The surface covered here is a mixed patch: exposed strand residues, the loops beside them, and a stretch of helix. It offers aromatic and greasy side chains next to charged ones of both signs. The target is an ERCC4 domain-containing protein from Bacteria, and the binder is a nanobody of 120 residues. Every structure and every outcome below was computed, and nothing has been checked at the bench.

Target sequence: MGNYTKAPDFYVIKDTREQEGYYFSAYGSCLGMVEQKLDTGDYAIQGLEDKCCIERKGCIEELAINLGKTKHAFLNEIERMKSFPHKFIILEFELSDLVNFPENSRIPEKNKAKLKITGKYMLKCLMEFQLYDDVHVLFCGNKRNGFLTVSSILKRINEMYTVGRKK
Starting nanobody: QVQLQESGGGLVQPGGSLRLSCAASGSISNIGIIGWYRQAPGKQREQVATINKNGNIYYADSVKGRFTISRDNAKNTVYLQMNSLKPEDTAVYYCNAKVLINGYDYIDSWGQGTQVTVSS

In silico complex, binder last:
């Protein structure tokens, strides 16, 4: 019964610095993927770059570096993310991988006992990003589920800012 | 495996034209996106123009209206017609194919590049 307004077509922007990221095929309203430099985040919608910020972490070791050695730079990125109404950190590992870090990590056994950073500390940081910075932290478990999650986010953002929420 | 061979680069005066070709061979049925990137000295490689399986075409803002990408499926060849060339277009032009592993994953295949120089 109602008229059904289709959301306009869009391109996904993949940041030029994002390595081993997702491929977005043409499907539904998505026209596909283009590569452009983004000031913040790894994925955006062309024409809606200021509405949604998505940061992908492909492995727990990357997050450990961000919260340890390069924490100042990573916190500056979190601060930039605050200017976006919708902001996400997509983790391609499980919560249990974080809690049990460095077990099941790629870190050599000889180096695990030398680590200063803990899973408990990283969980604390991620929860603070949710509580103080309104960043959605999503444990997607693997790359496939990260892709499905990001795809859904981008489609919903495109709908939100064009045709609005459908009933 | 996908192999890409570029041709058509060279030296041209400002305002001139060149046509680049990229012949694809191997497992070409798995190509999801094919097109052209360029890299000028001291700059990052940038996407110039692409065409996907559905025929959707993308152009960078810096080349819109001057460059045209097209595809000859019979020859498995992609062309970049470059008109109204400017010194700023001087770069090595690379053919790139995003070869699908599955619905969300891909591998980049790159050509060796062809030099385009726009100079008086």
């Amino acid at each position: 019964m109602g008229n059904y307004t289709k959301a306009p077509d869009f391109y996904v922007i993949k940041d030029t610095r994002e390595q081993e990221g997702y491929y977005f095929s043409a499907y539904g309203s998505c026209l596909g993927m283009v590569e452009q430099k983004l000031d913040t985040g790894d994925y955006a919608i062309q024409g809606l770059e200021d509405k949604c910020c998505i940061e992908r972490k492909g492995c727990i070791e990357e997050l450990a570096i961000n919260l340890g050695k390069t924490k100042h730079a990573f916190l500056n990125e979190i601060e930039r993310m605050k200017s976006f109404p919708h902001k996400f950190i997509i983790l391609e590992f499980e919560l249990s991988d974080l809690v049990n870090f460095p077990e099941n990590s790629r870190i050599p056994e000889k180096n695990k006992a030398k680590l200063k950073i803990t899973g408990k500390y990283m969980l604390k940081c991620l929860m603070e990003f949710q509580l103080y910075d309104d960043v959605h932290v999503l444990f997607c478990g693997n790359k496939r589920n990260g892709f499905l999650t990001v795809s859904s986010i981008l489609k919903r953002i495109n709908e939100m800012y064009t045709v609005g929420r459908k009933k | 495996q996908v192999q890409l061979q570029e041709s058509g680069g060279g030296l041209v005066q400002p305002g001139g034209s060149l046509r680049l070709s990229c012949a694809a061979s191997g497992s070409i049925s798995n190509i999801g996106i094919i097109g052209w990137y360029r890299q000028a000295p001291g700059k990052q490689r940038e996407q110039v123009a692409t065409i996907n399986k559905n025929g959707n075409i993308y152009y960078a803002d810096s080349v819109k209206g001057r460059f045209t990408i097209s595809r000859d499926n019979a020859k498995n060849t992609v062309y970049l017609q470059m008109n109204s060339l400017k010194p700023e277009d001087t770069a090595v032009y690379y053919c790139n194919a995003k070869v699908l592993i599955n619905g969300y994953d891909y591998i980049d295949s790159w050509g060796q590049g062809t030099q385009v120089t726009v100079s008086s």

Residue numbers simply count along each chain as shown, not by an antibody scheme. In the starting model, CDR3 did much of the work. The binder's K98 paired with the target's E35, D105 paired with K143, Y104 lay against K143, R144 and F147, and Y106 reached K14, Y22, Y23 and M33. L100 and the CDR1 residue I33 both touched the target's Y23. CDR2 covered Y11, A26, L31, V34 and Q36, while the framework residues Y37 and Q47 held E35 and V34.

The mutant Y58L came out far behind the parent sequence in the prediction, so the parent stayed. Y58 sits in CDR2, where it lay against the target's Y11 and V34 and hydrogen-bonded to Q36. The model found no reliable placement for the mutant, so its new contacts can't be read. A likely reason is that leucine is greasy enough for V34 but has no polar group to offer Q36.

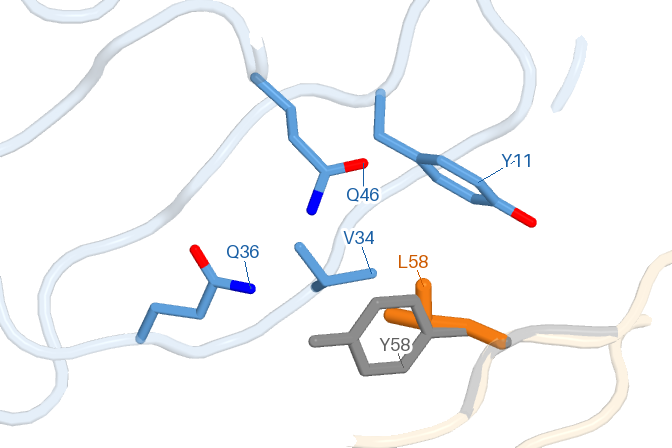
Y58L, with the variant laid onto the earlier design's pose: old side chain gray, new one orange, and target residues Y11, V34, Q36 and Q46 blue. Throughout, dashed lines are the polar contacts of just the one model drawn; only those that persist from model to model count as bonds in the text.

The double mutant G32A/Y106L also fared far worse than the parent sequence, which was kept. G32, in CDR1, only grazed the target's Y23. Y106, in CDR3, hydrogen-bonded to K14 and covered Y22, Y23 and M33. Again no dependable pose emerged. Leucine can't replace the tyrosine's hydrogen bond, which may have hurt, but the pair was tested together and neither mutation can be blamed alone.

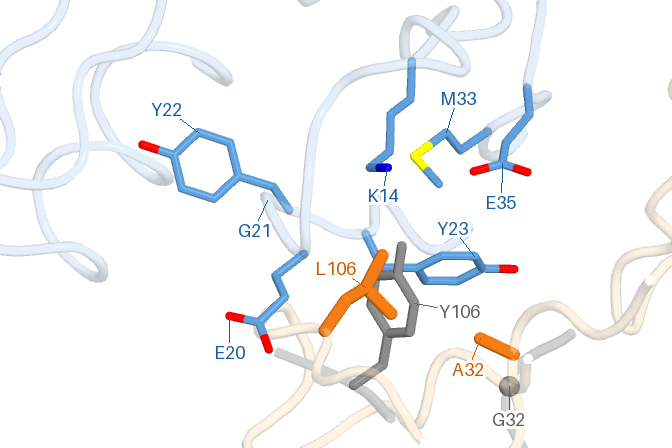
Y106L and G32A, drawn with target residues K14, E20, G21, Y22, Y23, M33 and E35.

With G103Y, the modelled interface improved, and this mutant became the new parent sequence. G103 is in CDR3 and, having no side chain, made only slight contact with the target's Y23 and F147. The new tyrosine lay against F147 and hydrogen-bonded to R144. That suits a spot with an aromatic ring beside a polar, charged group, and the added contacts probably account for the gain.

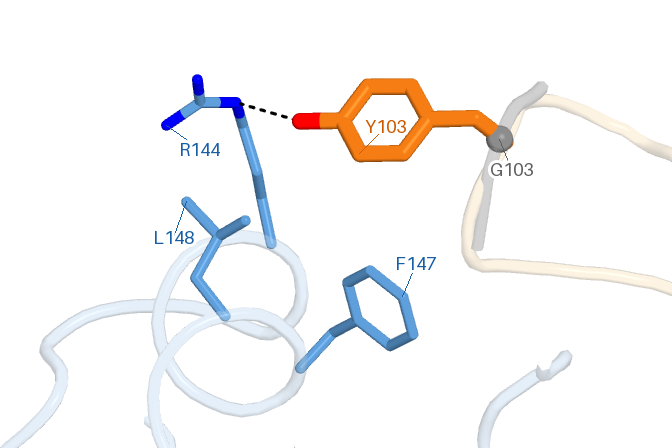
G103Y, drawn with target residues R144, F147 and L148.

L100F/Y104F, built on that parent, deteriorated badly and was dropped. Both residues are in CDR3. L100 rested on the target's Y23, while Y104 covered K143, R144 and F147 and also hydrogen-bonded backbone to backbone with Y23. The model gave no trustworthy pose for the pair. Both changes keep a greasy character, so one possibility is that the bulkier ring at 100 didn't fit, but this mutant alone can't show which mutation did the damage.

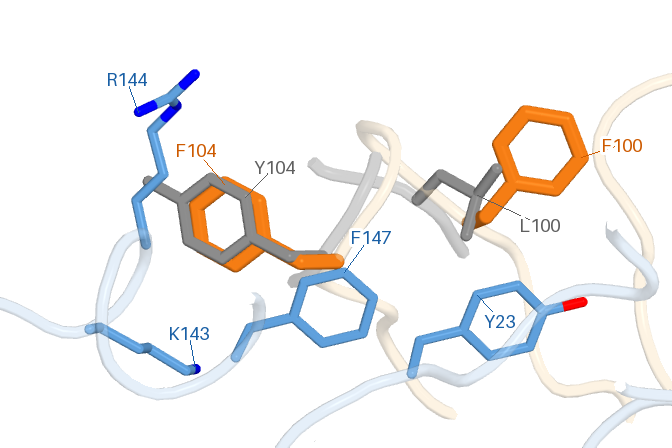
Y104F and L100F, drawn with target residues Y23, K143, R144 and F147.

Y104R was a single mutation at the same CDR3 position, and it came out far behind in the prediction. The parent sequence was unchanged. The tyrosine had sat among K143, R144 and F147 of the target. No credible pose was returned for the arginine. Charge is the plain suspect: a positive side chain was placed where the target already presents two.

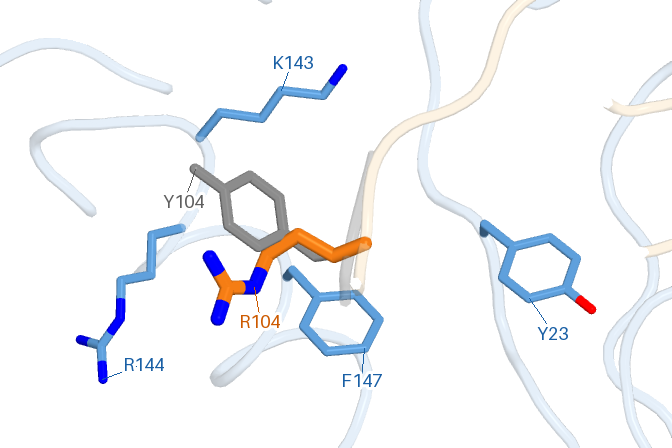
Y104R, drawn with target residues Y23, K143, R144 and F147.

N54V/Y104E tried the opposite charge at 104, alongside a CDR2 change, and the modelled interface was again much worse. It was not carried forward. E104 kept the backbone pairing with Y23 and formed a salt bridge with R144, but its contact with K143 was gone, and the neighbouring Y103 lost its hydrogen bond to R144. V54 touched A26 more weakly than N54 had. Perhaps the new salt bridge merely replaced what Y103 and the aromatic ring had supplied, though the two mutations weren't separated.

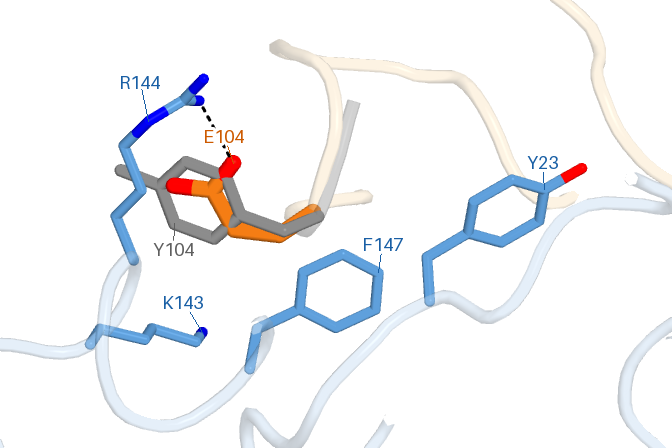
Y104E, drawn with target residues Y23, K143, R144 and F147.

I57N/L100M came out behind the parent sequence, by a clear but smaller margin, and was set aside. I57, in CDR2, hydrogen-bonds to the target's Y11 through its backbone, and N57 still did. M100, in CDR3, still rested on Y23. The visible loss was next door, where N56 no longer hydrogen-bonded to the backbone of L31. That may have contributed, but the contacts don't say which mutation was responsible.

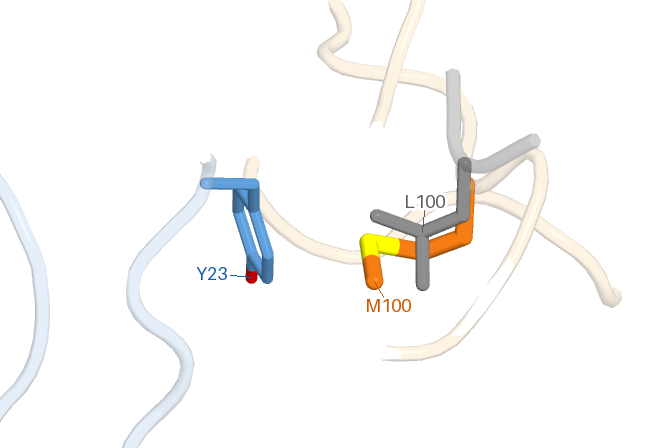
L100M, drawn with target residue Y23.

I33V trimmed a CDR1 side chain by one carbon, and the prediction was worse, so the parent sequence stood. I33 had touched both Y23 and M33 of the target; V33 reached only Y23. The binder's K98 gained contact with Y23, while Y37 lost its packing against E35. The simplest reading is that the shorter side chain filled the greasy spot less well.

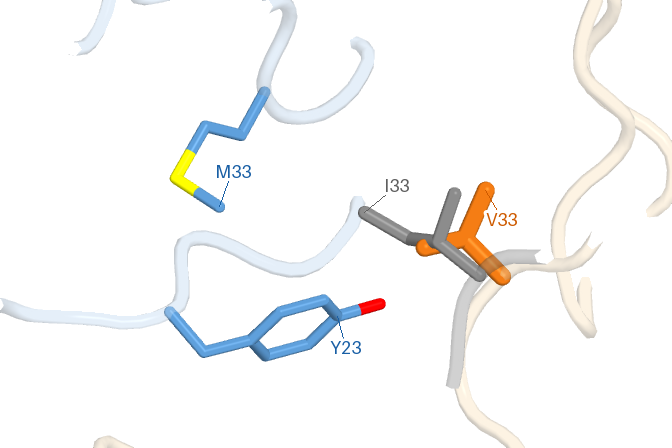
I33V, drawn with target residues Y23 and M33.

I33M/D105S came out ahead in the prediction and became the new parent sequence. The contacts don't explain why. The CDR1 methionine touched the target's Y23 and M33 only lightly, and S105, in CDR3, gave up the salt bridge D105 had made with K143. K98 shifted from the target's M33 to Y23, and the binder's D108 now lay near E35, a pairing of like charges that shouldn't help. The gain belongs to the pair, with no way to divide it.

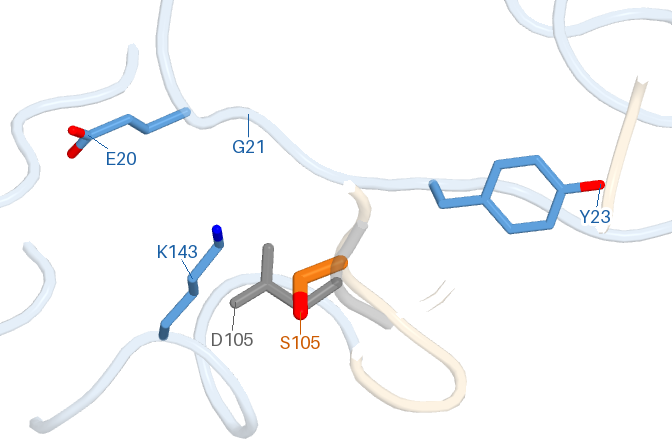
D105S, drawn with target residues E20, G21, Y23 and K143.

I107R made essentially no difference, and the parent sequence was retained. This CDR3 residue had no lasting contact with the target before or after the mutation. A swap from greasy to charged that goes unnoticed fits a side chain that takes no direct part in the interface.

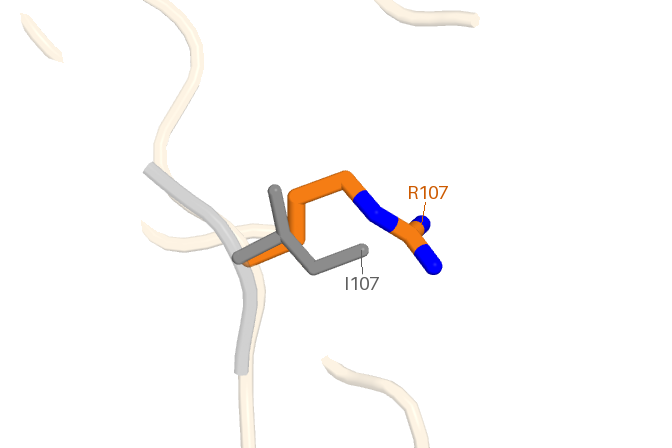
I107R, with no target residue close enough to be drawn.

Y104Q/Y106F was far worse than the parent sequence and was rejected. Q104 kept the backbone pairing with Y23 and its contacts with R144 and F147, but lost K143. F106 kept its packing on K14, Y22, Y23 and M33, but without the hydroxyl it lost the hydrogen bond to K14. The loss of the aromatic ring at 104 may have mattered, though this mutant doesn't isolate it.

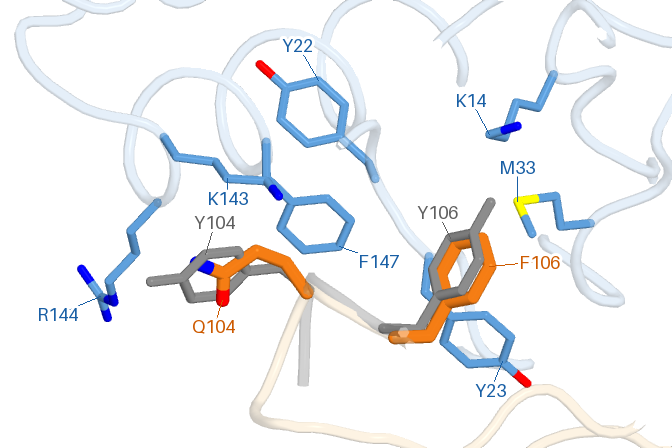
Y106F and Y104Q, drawn with target residues K14, Y22, Y23, M33, K143, R144 and F147.

Y103S matched the parent sequence in the prediction, so the tyrosine stayed. That is surprising, because S103 gave up both the hydrogen bond to R144 and the packing on F147, leaving only a light touch on Y23. Since G103Y had helped in an earlier background, the value of this tyrosine seems to depend on its surroundings. The contacts don't show how.

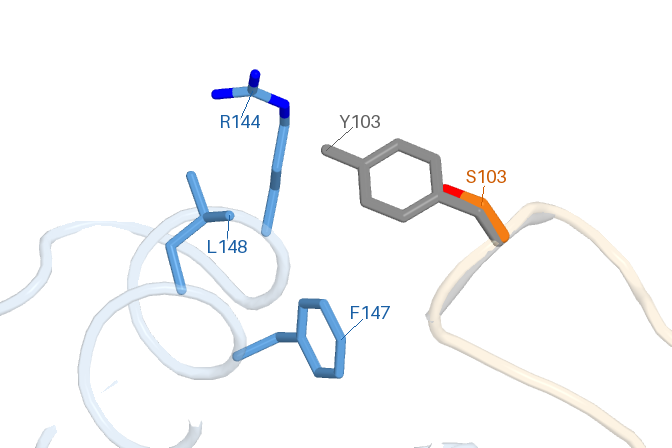
Y103S, drawn with target residues R144, F147 and L148.

Y58A/S105P returned to the CDR2 tyrosine, and the modelled interface deteriorated severely. The parent sequence was kept. A58 still touched Y11 but lost V34 and the hydrogen bond to Q36, while P105 lost the slight contacts S105 had made. The binder's M33 did gain packing on Y23. Alanine is probably too small to cover this spot, though the proline may have added to the harm.

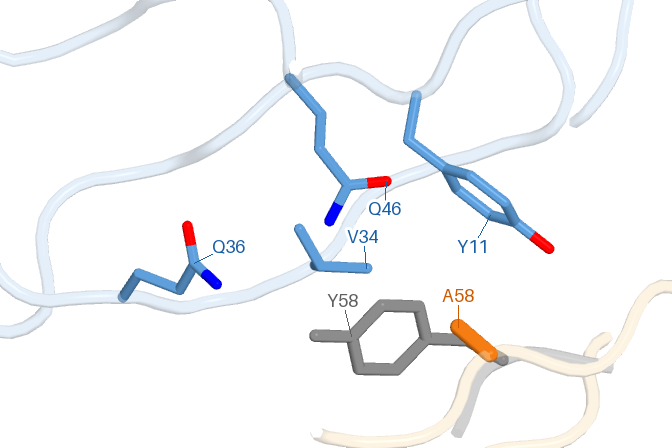
Y58A, drawn with target residues Y11, V34, Q36 and Q46.

N54E improved the modelled interface and was adopted as the parent sequence. This CDR2 residue lay against the target's A26 both before and after, and no new salt bridge appeared. The only other recorded change was firmer packing of the binder's M33 on Y23. That may have helped, but the contacts give no full account of the gain.

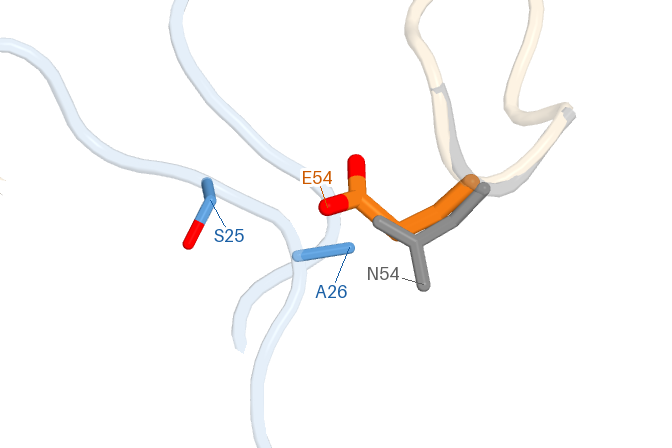
N54E, drawn with target residues S25 and A26.

Y104F, now tested alone, came out level with the parent sequence, which was left as it was. F104 kept every contact of the tyrosine: the backbone pairing with Y23 and the packing on K143, R144 and F147. This suggests that the ring matters here and the hydroxyl adds little.

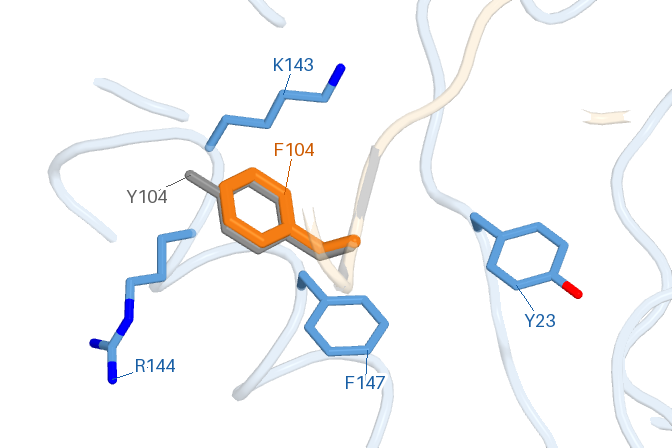
Y104F, drawn with target residues Y23, K143, R144 and F147.

Y106V was also about even, and the parent sequence remained. V106 kept Y23 but lost K14, Y22 and M33, including the hydrogen bond to K14. In return, K98 packed on the target's M33, S105 hydrogen-bonded to K143, and D108 no longer sat close to E35. These gains may have offset the losses.

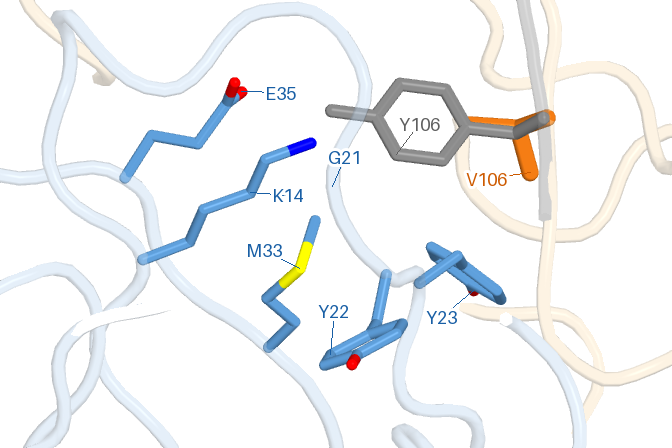
Y106V, drawn with target residues K14, G21, Y22, Y23, M33 and E35.

N52T came out behind the parent sequence and was not taken up. In CDR2, the N52 side chain had hydrogen-bonded to the backbone of L31, and T52 made no lasting contact at all. The binder's M33 also lost its packing on Y23, while K98 gained M33 of the target. Threonine is polar too, but its shorter side chain probably couldn't reach L31.

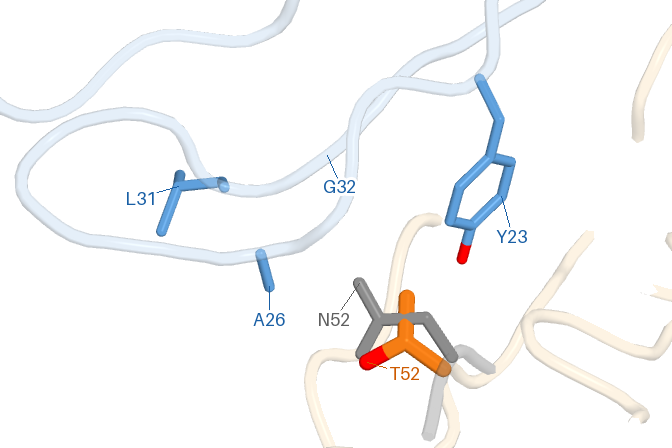
N52T, drawn with target residues Y23, A26, L31 and G32.

The best design overall was therefore the N54E mutant, which carries I33M/N54E/G103Y/D105S relative to the start. Its modelled interface was far better than the starting one, and its pose was predicted with confidence.

Best design: QVQLQESGGGLVQPGGSLRLSCAASGSISNIGMIGWYRQAPGKQREQVATINKEGNIYYADSVKGRFTISRDNAKNTVYLQMNSLKPEDTAVYYCNAKVLINYYSYIDSWGQGTQVTVSS

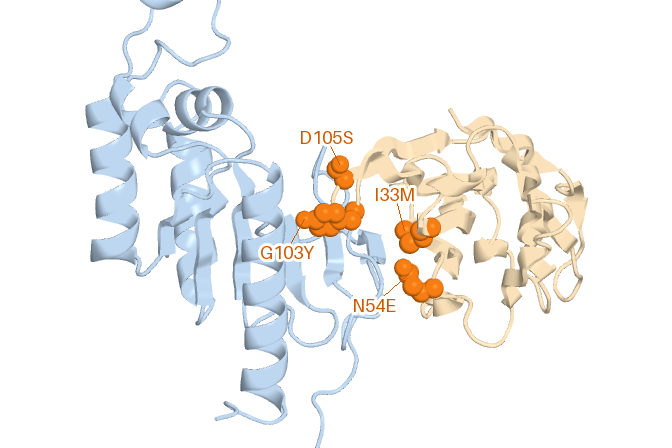
The whole final complex, with the target pale blue, the binder pale orange, and the side chains that differ from the start shown as orange spheres.

So what does this target want from a binder, as far as the predictions go? They most clearly favor a tyrosine at 58, able to cover Y11 and V34 and also hydrogen-bond to Q36. Leucine failed there alone, and alanine failed alongside another mutation. At 104, facing K143, R144 and F147, they favor an aromatic ring. Phenylalanine served as well as tyrosine once tested alone, whereas arginine was strongly disfavored, and glutamate and glutamine did badly in pairs. At 52, keep the asparagine that holds the backbone of L31.

Other positions call for more caution. At 33, valine was worse than isoleucine, while methionine was only seen helping together with D105S. That pair also shows that losing a salt bridge to K143 need not be costly. Glutamate at 54 was favored, for reasons the contacts leave open. Tyrosine at 103 helped at first, yet serine later did equally well. At 106, valine was tolerated, so the hydrogen bond to K14 looks dispensable in the later background. Both changes at 100 were tested only in losing pairs, so keeping leucine against Y23 is the cautious choice. Position 107 appears free to vary. Above all, avoid adding positive charge beside K143 and R144, or shrinking the side chain that covers Y11 and V34.